# Side-chain replacements in an antibody against a DUF2642 protein

A lone histidine, on a loop just past the end of a helix, is the only aromatic residue in the site considered here. It belongs to the target, a DUF2642 domain-containing protein from Beijerinckiaceae, and the binder is an antibody Fv. Every complex described is a computed model, so every outcome is a prediction rather than a measurement.

Target sequence: MSDKDAVMKGLLEKLVSKAKNAHRDTKITTIAGATQIISGHSVQDQEIDIGEVSISWTDGTRTFLIPYSSIDHILMV

Starting design: VH: QVQLVQSGAEVKKPGASVKVSCKAFGYTFTDHPMHWVRQAPGQGLEWVGWIGPENGDTRYAQKFQGRVTMTRDTSISTAYMELSRLRSDDTAVYYCARELNEEEEEEYSWGQGTMVTVSS VL: DIQMTQSPSSVSASVGDRVTIACQASQYVISQLNWYQQRPGKAPQLLIYAADSLLSGVPSRFSGSGSGTDFTLTINSLQPEDFATYYCQQNHKTPLTFGGGTKLEIK

Backbone model:
């Protein structure tokens, strides 16, 4: 885990947790322009895993995984 | 001001059911999940379940599954928790609690509690 | 289920003291951890959410820290109104579980 990855891990942990308490979504936009949403509203368990080099979660049917190196920006919406 | 006002104390016999209400004031009721938490006399806090803000989805702790039903009536901003087949170890104060967001400066995110006493 | 282990179960302290309360989750909870204060005969009240975010109106002598599984509530310069029971709670995964509580008593 690089120093950049360690910083991103910490920032994501904080943002995802705050977004949940604020009932706001976390929107992750990749360098390629794709967007993914981590819901802040769902009572469903999303199994969010903020790992050493990537973040993953589920919407109940699909599993999403985004390497930190692919992230362009993150919004709380 | 956000305020949650619960129905009054209840005394029940084993085998009966109880339905506790929680009326919400001062916020958009459907924007926030409503939790139900209980506390037996002299004991810690125990999560019973929650009901989602928009579509009424529920999740219950496994020990209450099959005995608890949580509902809401959005027209009167009221949440309900019904617990059936009561037994003496269900004696507790039952709280409703709203999740807060960081922009709301609210002292009371919990209802005042409803004492449910189950005795033979 | 995620078990929350809170320590100590009670602490005796004086006005002006610094107190630290620990909370350990049995599984990774990110920073999805709340701290509540409960005074006798009253409903619990939220102090800290997302591990270290102080609710508006809560005195700055309260602080939280930690992520993952190990969390801490710190109260600097205790005041008479701080003598209460404190609970941690994870809100990462249902059932949303509480620690066993820490009763803070005046010495």
């Amino acid at each position: 885990m690089s120093d950049k990855d360690a910083v991103m891990k910490g920032l994501l942990e904080k943002l995802v947790s705050k977004a949940k308490n604020a009932h706001r979504d976390t929107k992750i936009t990749t360098i390629a322009g794709a967007t993914q949403i981590i819901s802040g509203h769902s009572v469903q368990d999303q199994e969010i895993d903020i790992g050493e080099v990537s973040i993953s979660w589920t919407d109940g049917t699909r599993t999403f995984l985004i390497p930190y190196s692919s992230i362009d920006h993150i919004l709380m919406v | 001001q956000v305020q949650l006002v619960q129905s009054g104390a209840e005394v029940k016999k084993p085998g009966a059911s109880v339905k506790v209400s929680c009326k919400a004031f001062g916020y958009t009721f459907t924007d926030h999940p409503m939790h139900w938490v209980r506390q037996a006399p002299g004991q810690g806090l125990e999560w019973v379940g929650w009901i989602g803000p928009e579509n009424g989805d529920t999740r219950y702790a496994q020990k209450f599954q099959g005995r608890v039903t949580m509902t809401r009536d959005t027209s009167i901003s009221t949440a309900y928790m019904e617990l059936s087949r009561l037994r003496s170890d269900d004696t507790a104060v039952y709280y409703c609690a709203r999740e807060l967001n960081e922009e709301e400066e609210e002292e009371y995110s919990w209802g005042q509690g409803t004492m449910v006493t189950v005795s033979s | 289920d995620i078990q929350m282990t809170q320590s100590p179960s009670s602490v005796s302290a004086s006005v002006g003291d610094r107190v630290t309360i620990a909370c350990q989750a049995s599984q990774y909870v990110i920073s999805q951890l709340n701290w509540y204060q409960q005074r006798p005969g009253k409903a619990p009240q939220l102090l800290i959410y997302a591990a270290d975010s102080l609710l508006s109106g809560v005195p700055s002598r309260f602080s939280g820290s930690g992520s993952g599984t190990d969390f801490t509530l710190t109260i600097n310069s205790l005041q008479p109104e701080d003598f209460a029971t404190y609970y941690c709670q994870q809100n990462h995964k249902t059932p949303l579980t509480f620690g066993g509580g820490t009763k803070l008593e005046i010495k």

Binder residues carry the prefix H: for the heavy chain or L: for the light chain, and target residues carry none. Numbering runs sequentially along each chain. Each step makes one replacement in the current lead, the best design so far, and is judged against it.

## Step 1: L:T94I

Should L:T94I, in CDR-L3, be avoided?

Result: Yes, predicted binding drops. L:Thr94 hydrogen-bonds to Asp45 through both backbone and side chain, and isoleucine has no hydroxyl to offer. That may explain the drop, but the variant cannot be placed reliably on the target, so its contacts are unknown. The starting design remains the current lead.

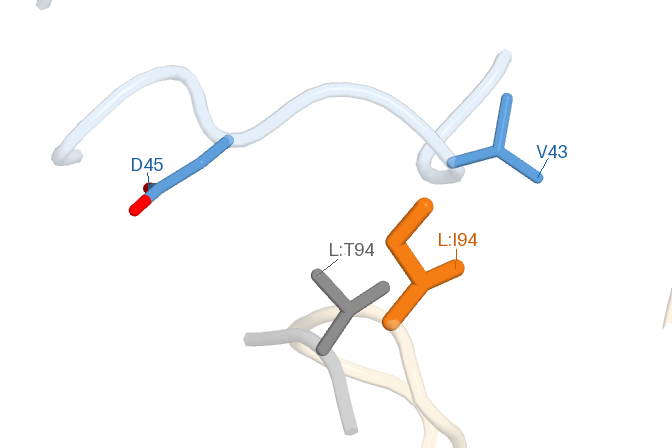
L:T94I near Val43 and Asp45, with the old side chain gray, the new one orange and target residues blue. These views use one predicted model apiece and draw its polar contacts as dashes; a bond that most other predictions lack is treated as absent in the text.

## Step 2: H:L100F

How does H:L100F, in CDR-H3, rate as a modification?

Result: Beneficial, most likely, according to the prediction. H:Leu100 only grazes Asn21, whereas H:Phe100 makes a backbone hydrogen bond to His23. Nearby, H:Glu102 gains a salt bridge with Lys18, a backbone-to-backbone hydrogen bond with Asn21 and contact with Ala22. In exchange, H:Pro33 leaves His23, L:Ala50 leaves Ser17, and H:Arg59 loses its hydrogen bond to Gln44.

Since the gains involve the backbone and a neighbour, the ring probably helps by settling the loop in a better position. This replacement is carried forward.

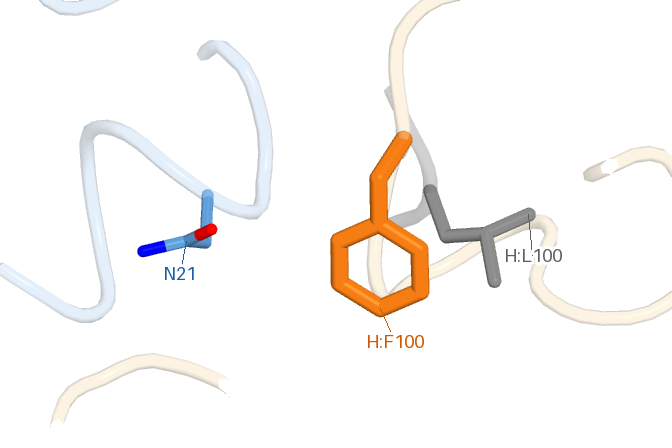
H:L100F beside the target's Asn21.

## Step 3: L:T94Y

Does L:T94Y tend to improve or spoil binding?

Result: It seems to do neither in the model. In the current lead, L:Thr94 rests against Val43 and no longer shows its hydrogen bonds to Asp45. Tyrosine merely brushes Ser42 and Val43, while L:Tyr28 gains a hydrogen bond to the Ile50 backbone. There may be less to lose here than in step 1, although both the side chain and the surrounding design differ. Threonine stays.

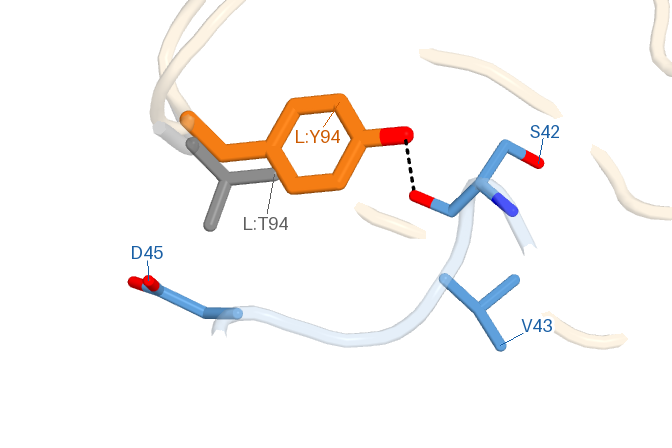
L:T94Y with the target's Ser42, Val43 and Asp45.

## Step 4: L:H92L

Should L:H92L, in CDR-L3, be avoided?

Result: No, it boosts predicted binding. L:His92 makes only faint contact with Asp45 and Ile48, and leucine's contact with Lys20 is similarly faint. Elsewhere, L:Tyr28 gains a hydrogen bond to the Ile50 backbone, but that bond also appears in the neutral step 3. Leucine may suit the hydrocarbon stem of the lysine, though the contacts do not clearly explain the gain. It joins the current lead.

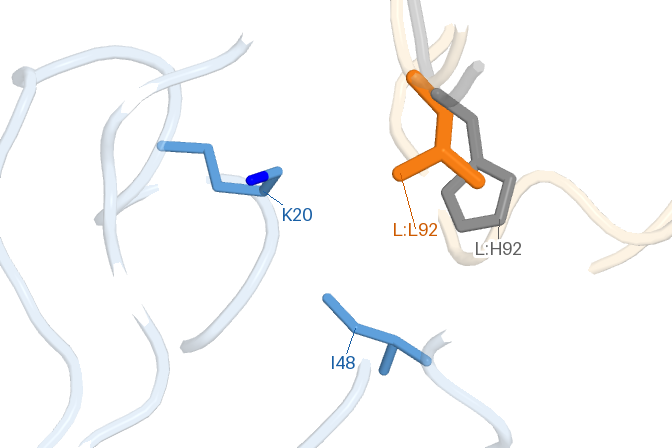
L:H92L with the target's Lys20 and Ile48.

## Step 5: L:Y28V

How does L:Y28V, in CDR-L1, rate as a modification?

Result: Harmful, most likely, to predicted binding. L:Tyr28 hydrogen-bonds to Glu13 and the Ile50 backbone, while valine keeps no lasting contact with the target. Packing of L:Ile30 against Ile48 and of L:Lys93 against Asp45 also disappears. A short, nonpolar side chain presumably lacks both the reach and the chemistry for these partners. Tyrosine is retained.

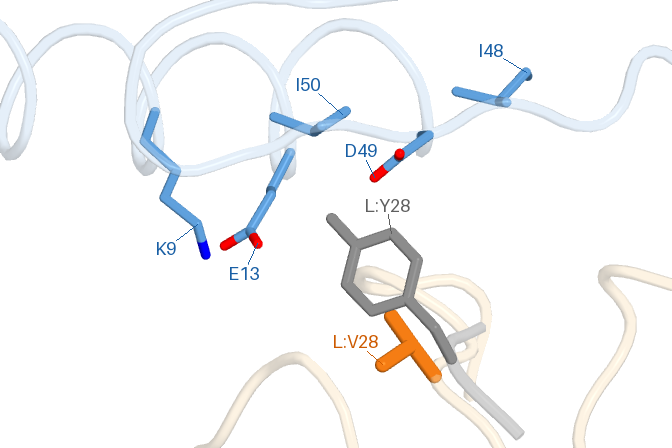
L:Y28V among the target's Lys9, Glu13, Ile48, Asp49 and Ile50.

## Step 6: L:S31M

Does L:S31M, in CDR-L1, tend to improve or spoil binding?

Result: It tends to improve it, by the prediction. The backbone hydrogen bond to Ser17 survives, and methionine adds packing against Glu13 and Lys14 on the helix. Charged residues have hydrocarbon stems, and a flexible, uncharged side chain can lie along them without repelling either tip. That added contact is the likely source of the gain. Methionine is carried forward with H:Phe100 and L:Leu92.

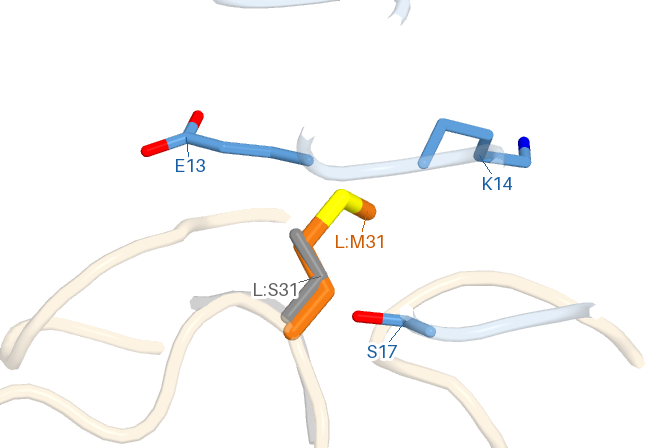
L:S31M beside the target's Glu13, Lys14 and Ser17.

## Step 7: L:I30N

Should L:I30N, in CDR-L1, be avoided?

Result: Yes, predicted binding drops sharply. L:Ile30 nestles against Glu13 and Ile48, spanning helix and loop, whereas asparagine contacts Ile50 instead. L:Lys93 also loses its salt bridge with Asp45.

New hydrogen bonds form from L:Tyr28 to Lys9, L:Gln32 to Ser17 and the L:Thr94 backbone to Asp45, yet they do not compensate. This suggests that nonpolar packing here is worth more than extra polar contacts, which must compete with water. Isoleucine stays.

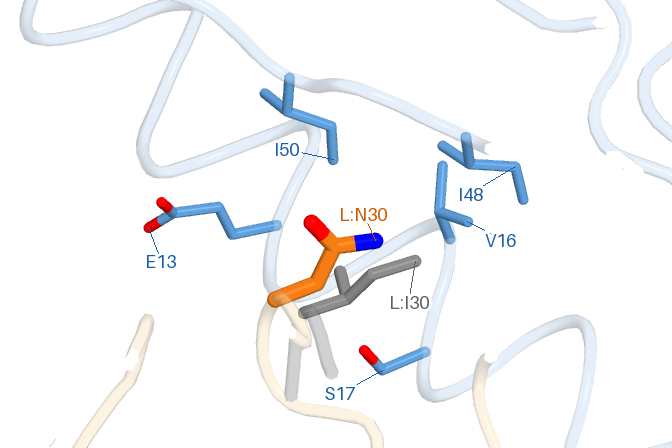
L:I30N among the target's Glu13, Val16, Ser17, Ile48 and Ile50.

## Step 8: H:N101M

How does H:N101M, in CDR-H3, rate as a modification?

Result: Most likely harmful, in the model. H:Asn101 sits against Ala22 and His23 and hydrogen-bonds to the histidine. Methionine keeps only the packing against His23. H:Glu102 also stops packing against Asn21, while L:Tyr28 picks up contact with Ile50. The compact amide seems to supply a fit and a hydrogen bond that a longer, nonpolar chain cannot. The current lead is unchanged.

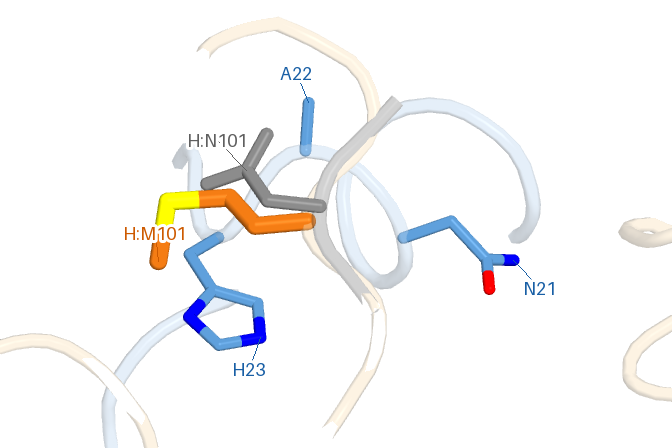
H:N101M with the target's Asn21, Ala22 and His23.

## Step 9: H:N101E

Does H:N101E tend to improve or spoil binding?

Result: It is predicted to spoil it. Like methionine, glutamate touches His23 but gives up the hydrogen bond and the Ala22 contact. Its neighbours loosen too: H:Phe100 loses its backbone bond to His23, H:Glu102 its packing against Asn21, and H:Glu103 its packing against Ala22. Polarity alone is apparently not enough. Both replacements are longer than asparagine, which suggests that size matters here. Asparagine is retained.

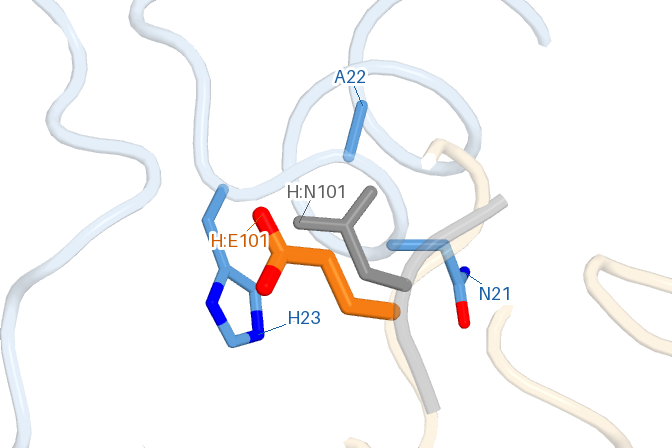
H:N101E with the target's Asn21, Ala22 and His23.

## Step 10: L:Y28K

Should L:Y28K be avoided?

Result: Not necessarily; it is predicted to be neutral. The tyrosine's hydrogen bond to Glu13 gives way to a salt bridge from lysine to Asp49. Meanwhile, L:Ile30 trades Ile48 for Val16, and L:Ala50 meets Lys18. Taken with the valine result, this suggests that the position needs a long side chain with a polar tip, with some freedom in its partner. The current lead keeps tyrosine.

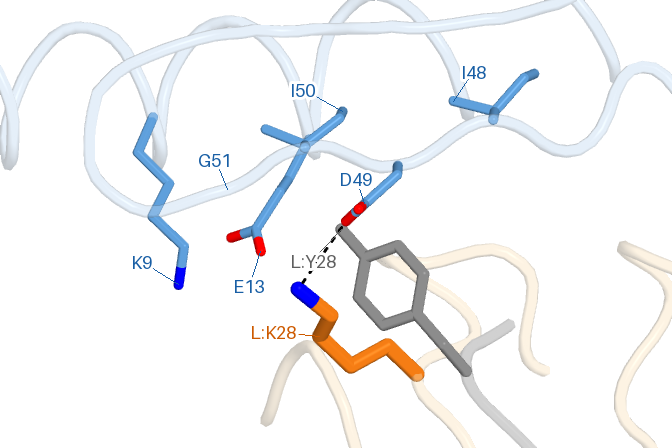
L:Y28K near the target's Lys9, Glu13 and Ile48 through Gly51.

## Step 11: L:S53N

How does L:S53N, in CDR-L2, rate as a modification?

Result: Harmful, most likely, as computed. L:Ser53 lies at the fringe of the interface, skimming Lys14 and Lys18, and asparagine skims only Lys18. In another loop, L:Lys93 loses its salt bridge with Asp45. That loss could contribute, but the local contacts offer little explanation. Serine stays.

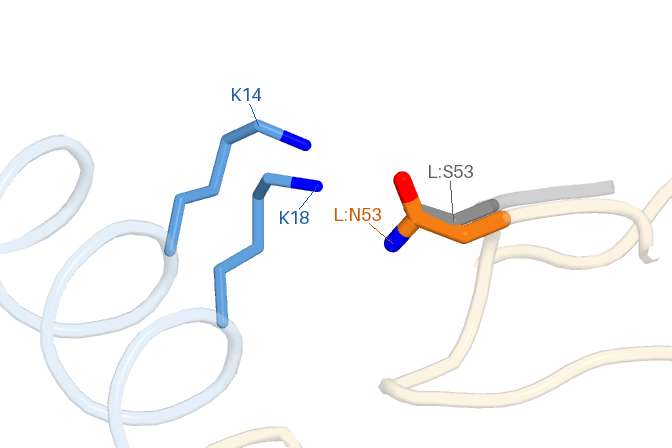
L:S53N beside the target's Lys14 and Lys18.

## Step 12: H:E103Q

Does H:E103Q, in CDR-H3, tend to improve or spoil binding?

Result: The prediction suggests neither. Glutamine gives up the salt bridge with Arg24, but still lies against Ala22 and Arg24 and adds a hydrogen bond to the Ala22 backbone. H:Glu102 loses its packing against Asn21. The charge appears dispensable when a side chain of similar shape finds another polar partner. Glutamate remains in the current lead.

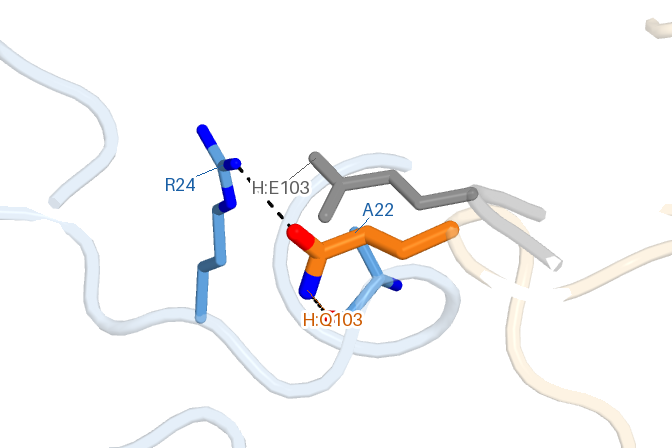
H:E103Q with the target's Ala22 and Arg24.

## Step 13: L:Y49D

Should the framework replacement L:Y49D be avoided?

Result: Yes, binding is expected to drop. L:Tyr49 leans against Asn21, and aspartate replaces that packing with a hydrogen bond. H:Phe100 gains contact with Asn21, as does L:Ala50 with Lys18, without making up the difference. A broad ring probably covers this spot better than a small carboxylate, which is costly to withdraw from water. Tyrosine is kept.

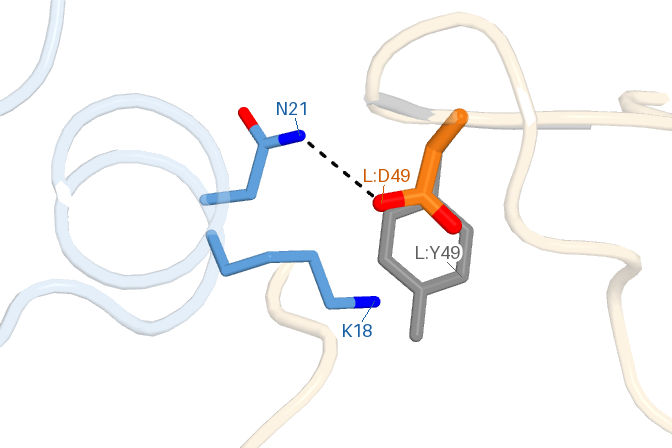
L:Y49D near the target's Lys18 and Asn21.

## Step 14: L:K93L

How does L:K93L, in CDR-L3, rate as a modification?

Result: Very harmful, most likely, with a large fall in predicted binding. L:Lys93 lies against Asp45 and forms a salt bridge with it, which leucine cannot do. Losing that charge pair is a plausible cause, but the variant's position on the target is too uncertain to confirm it. Lysine stays.

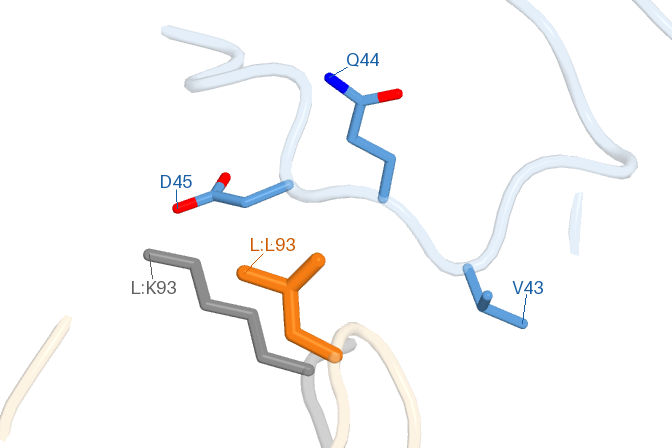
L:K93L laid onto the earlier design's pose, with the target's Val43, Gln44 and Asp45.

## Step 15: L:M31E

Does L:M31E tend to improve or spoil binding?

Result: It tends to spoil it in the model. Glutamate preserves the backbone bond to Ser17 and the packing against Lys14, and even forms a salt bridge with that lysine. However, it also puts a negative charge next to Glu13, where methionine makes uncharged contact. L:Ser67 loses its hydrogen bond to Glu13, L:Lys93 its salt bridge with Asp45, and H:Glu102 its packing against Asn21. Repulsion and these losses probably outweigh the new attraction. Methionine is retained.

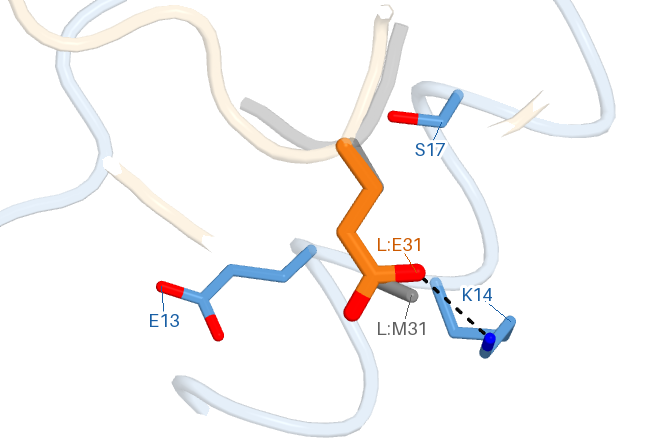
L:M31E beside the target's Glu13, Lys14 and Ser17.

## The design with H:L100F, L:H92L and L:S31M

The best design of the series carries these three replacements. Its predicted binding is far better than that of the start, and its interface is modelled with confidence.

Final design: VH: QVQLVQSGAEVKKPGASVKVSCKAFGYTFTDHPMHWVRQAPGQGLEWVGWIGPENGDTRYAQKFQGRVTMTRDTSISTAYMELSRLRSDDTAVYYCAREFNEEEEEEYSWGQGTMVTVSS VL: DIQMTQSPSSVSASVGDRVTIACQASQYVIMQLNWYQQRPGKAPQLLIYAADSLLSGVPSRFSGSGSGTDFTLTINSLQPEDFATYYCQQNLKTPLTFGGGTKLEIK

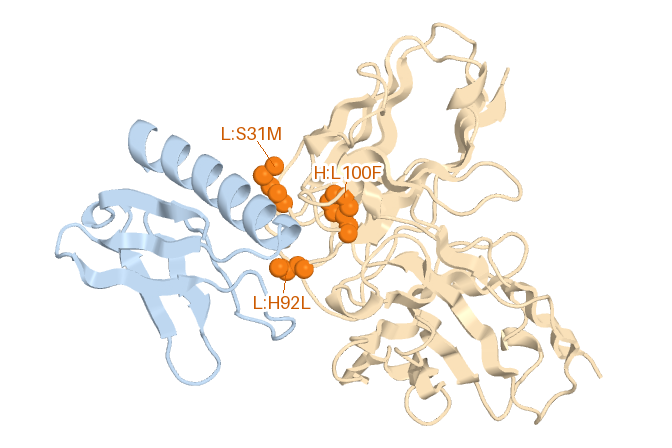
The whole final complex, with the target pale blue, the binder pale orange and side chains that differ from the start as orange spheres.

## What this target wants from a binder

Around His23, the predictions favor a closely fitted CDR-H3, with phenylalanine at H:100 and a compact amide at H:101 rather than methionine or glutamate. H:Glu99 also hydrogen-bonds to the histidine, H:Glu102 pairs with Lys18, and H:103 accepts either glutamate or glutamine.

Along the helix, they favor nonpolar side chains against the stems of charged residues: isoleucine at L:30, methionine at L:31 and leucine at L:92. They also prefer a long, polar-tipped residue at L:28, tyrosine over aspartate at L:49, and serine over asparagine at L:53. L:Asp52 pairs with Lys14, though its contribution is untested.

At Asp45, they favor the positive charge of L:Lys93, while H:Trp50 and H:Arg59, also untested, cover nearby Val43.

The largest predicted penalties come from a polar residue at L:30 and a nonpolar one at L:93, and an acid at L:31, beside Glu13, is also disfavored. In these models, a new hydrogen bond or salt bridge does not reliably repay the loss of well-placed packing.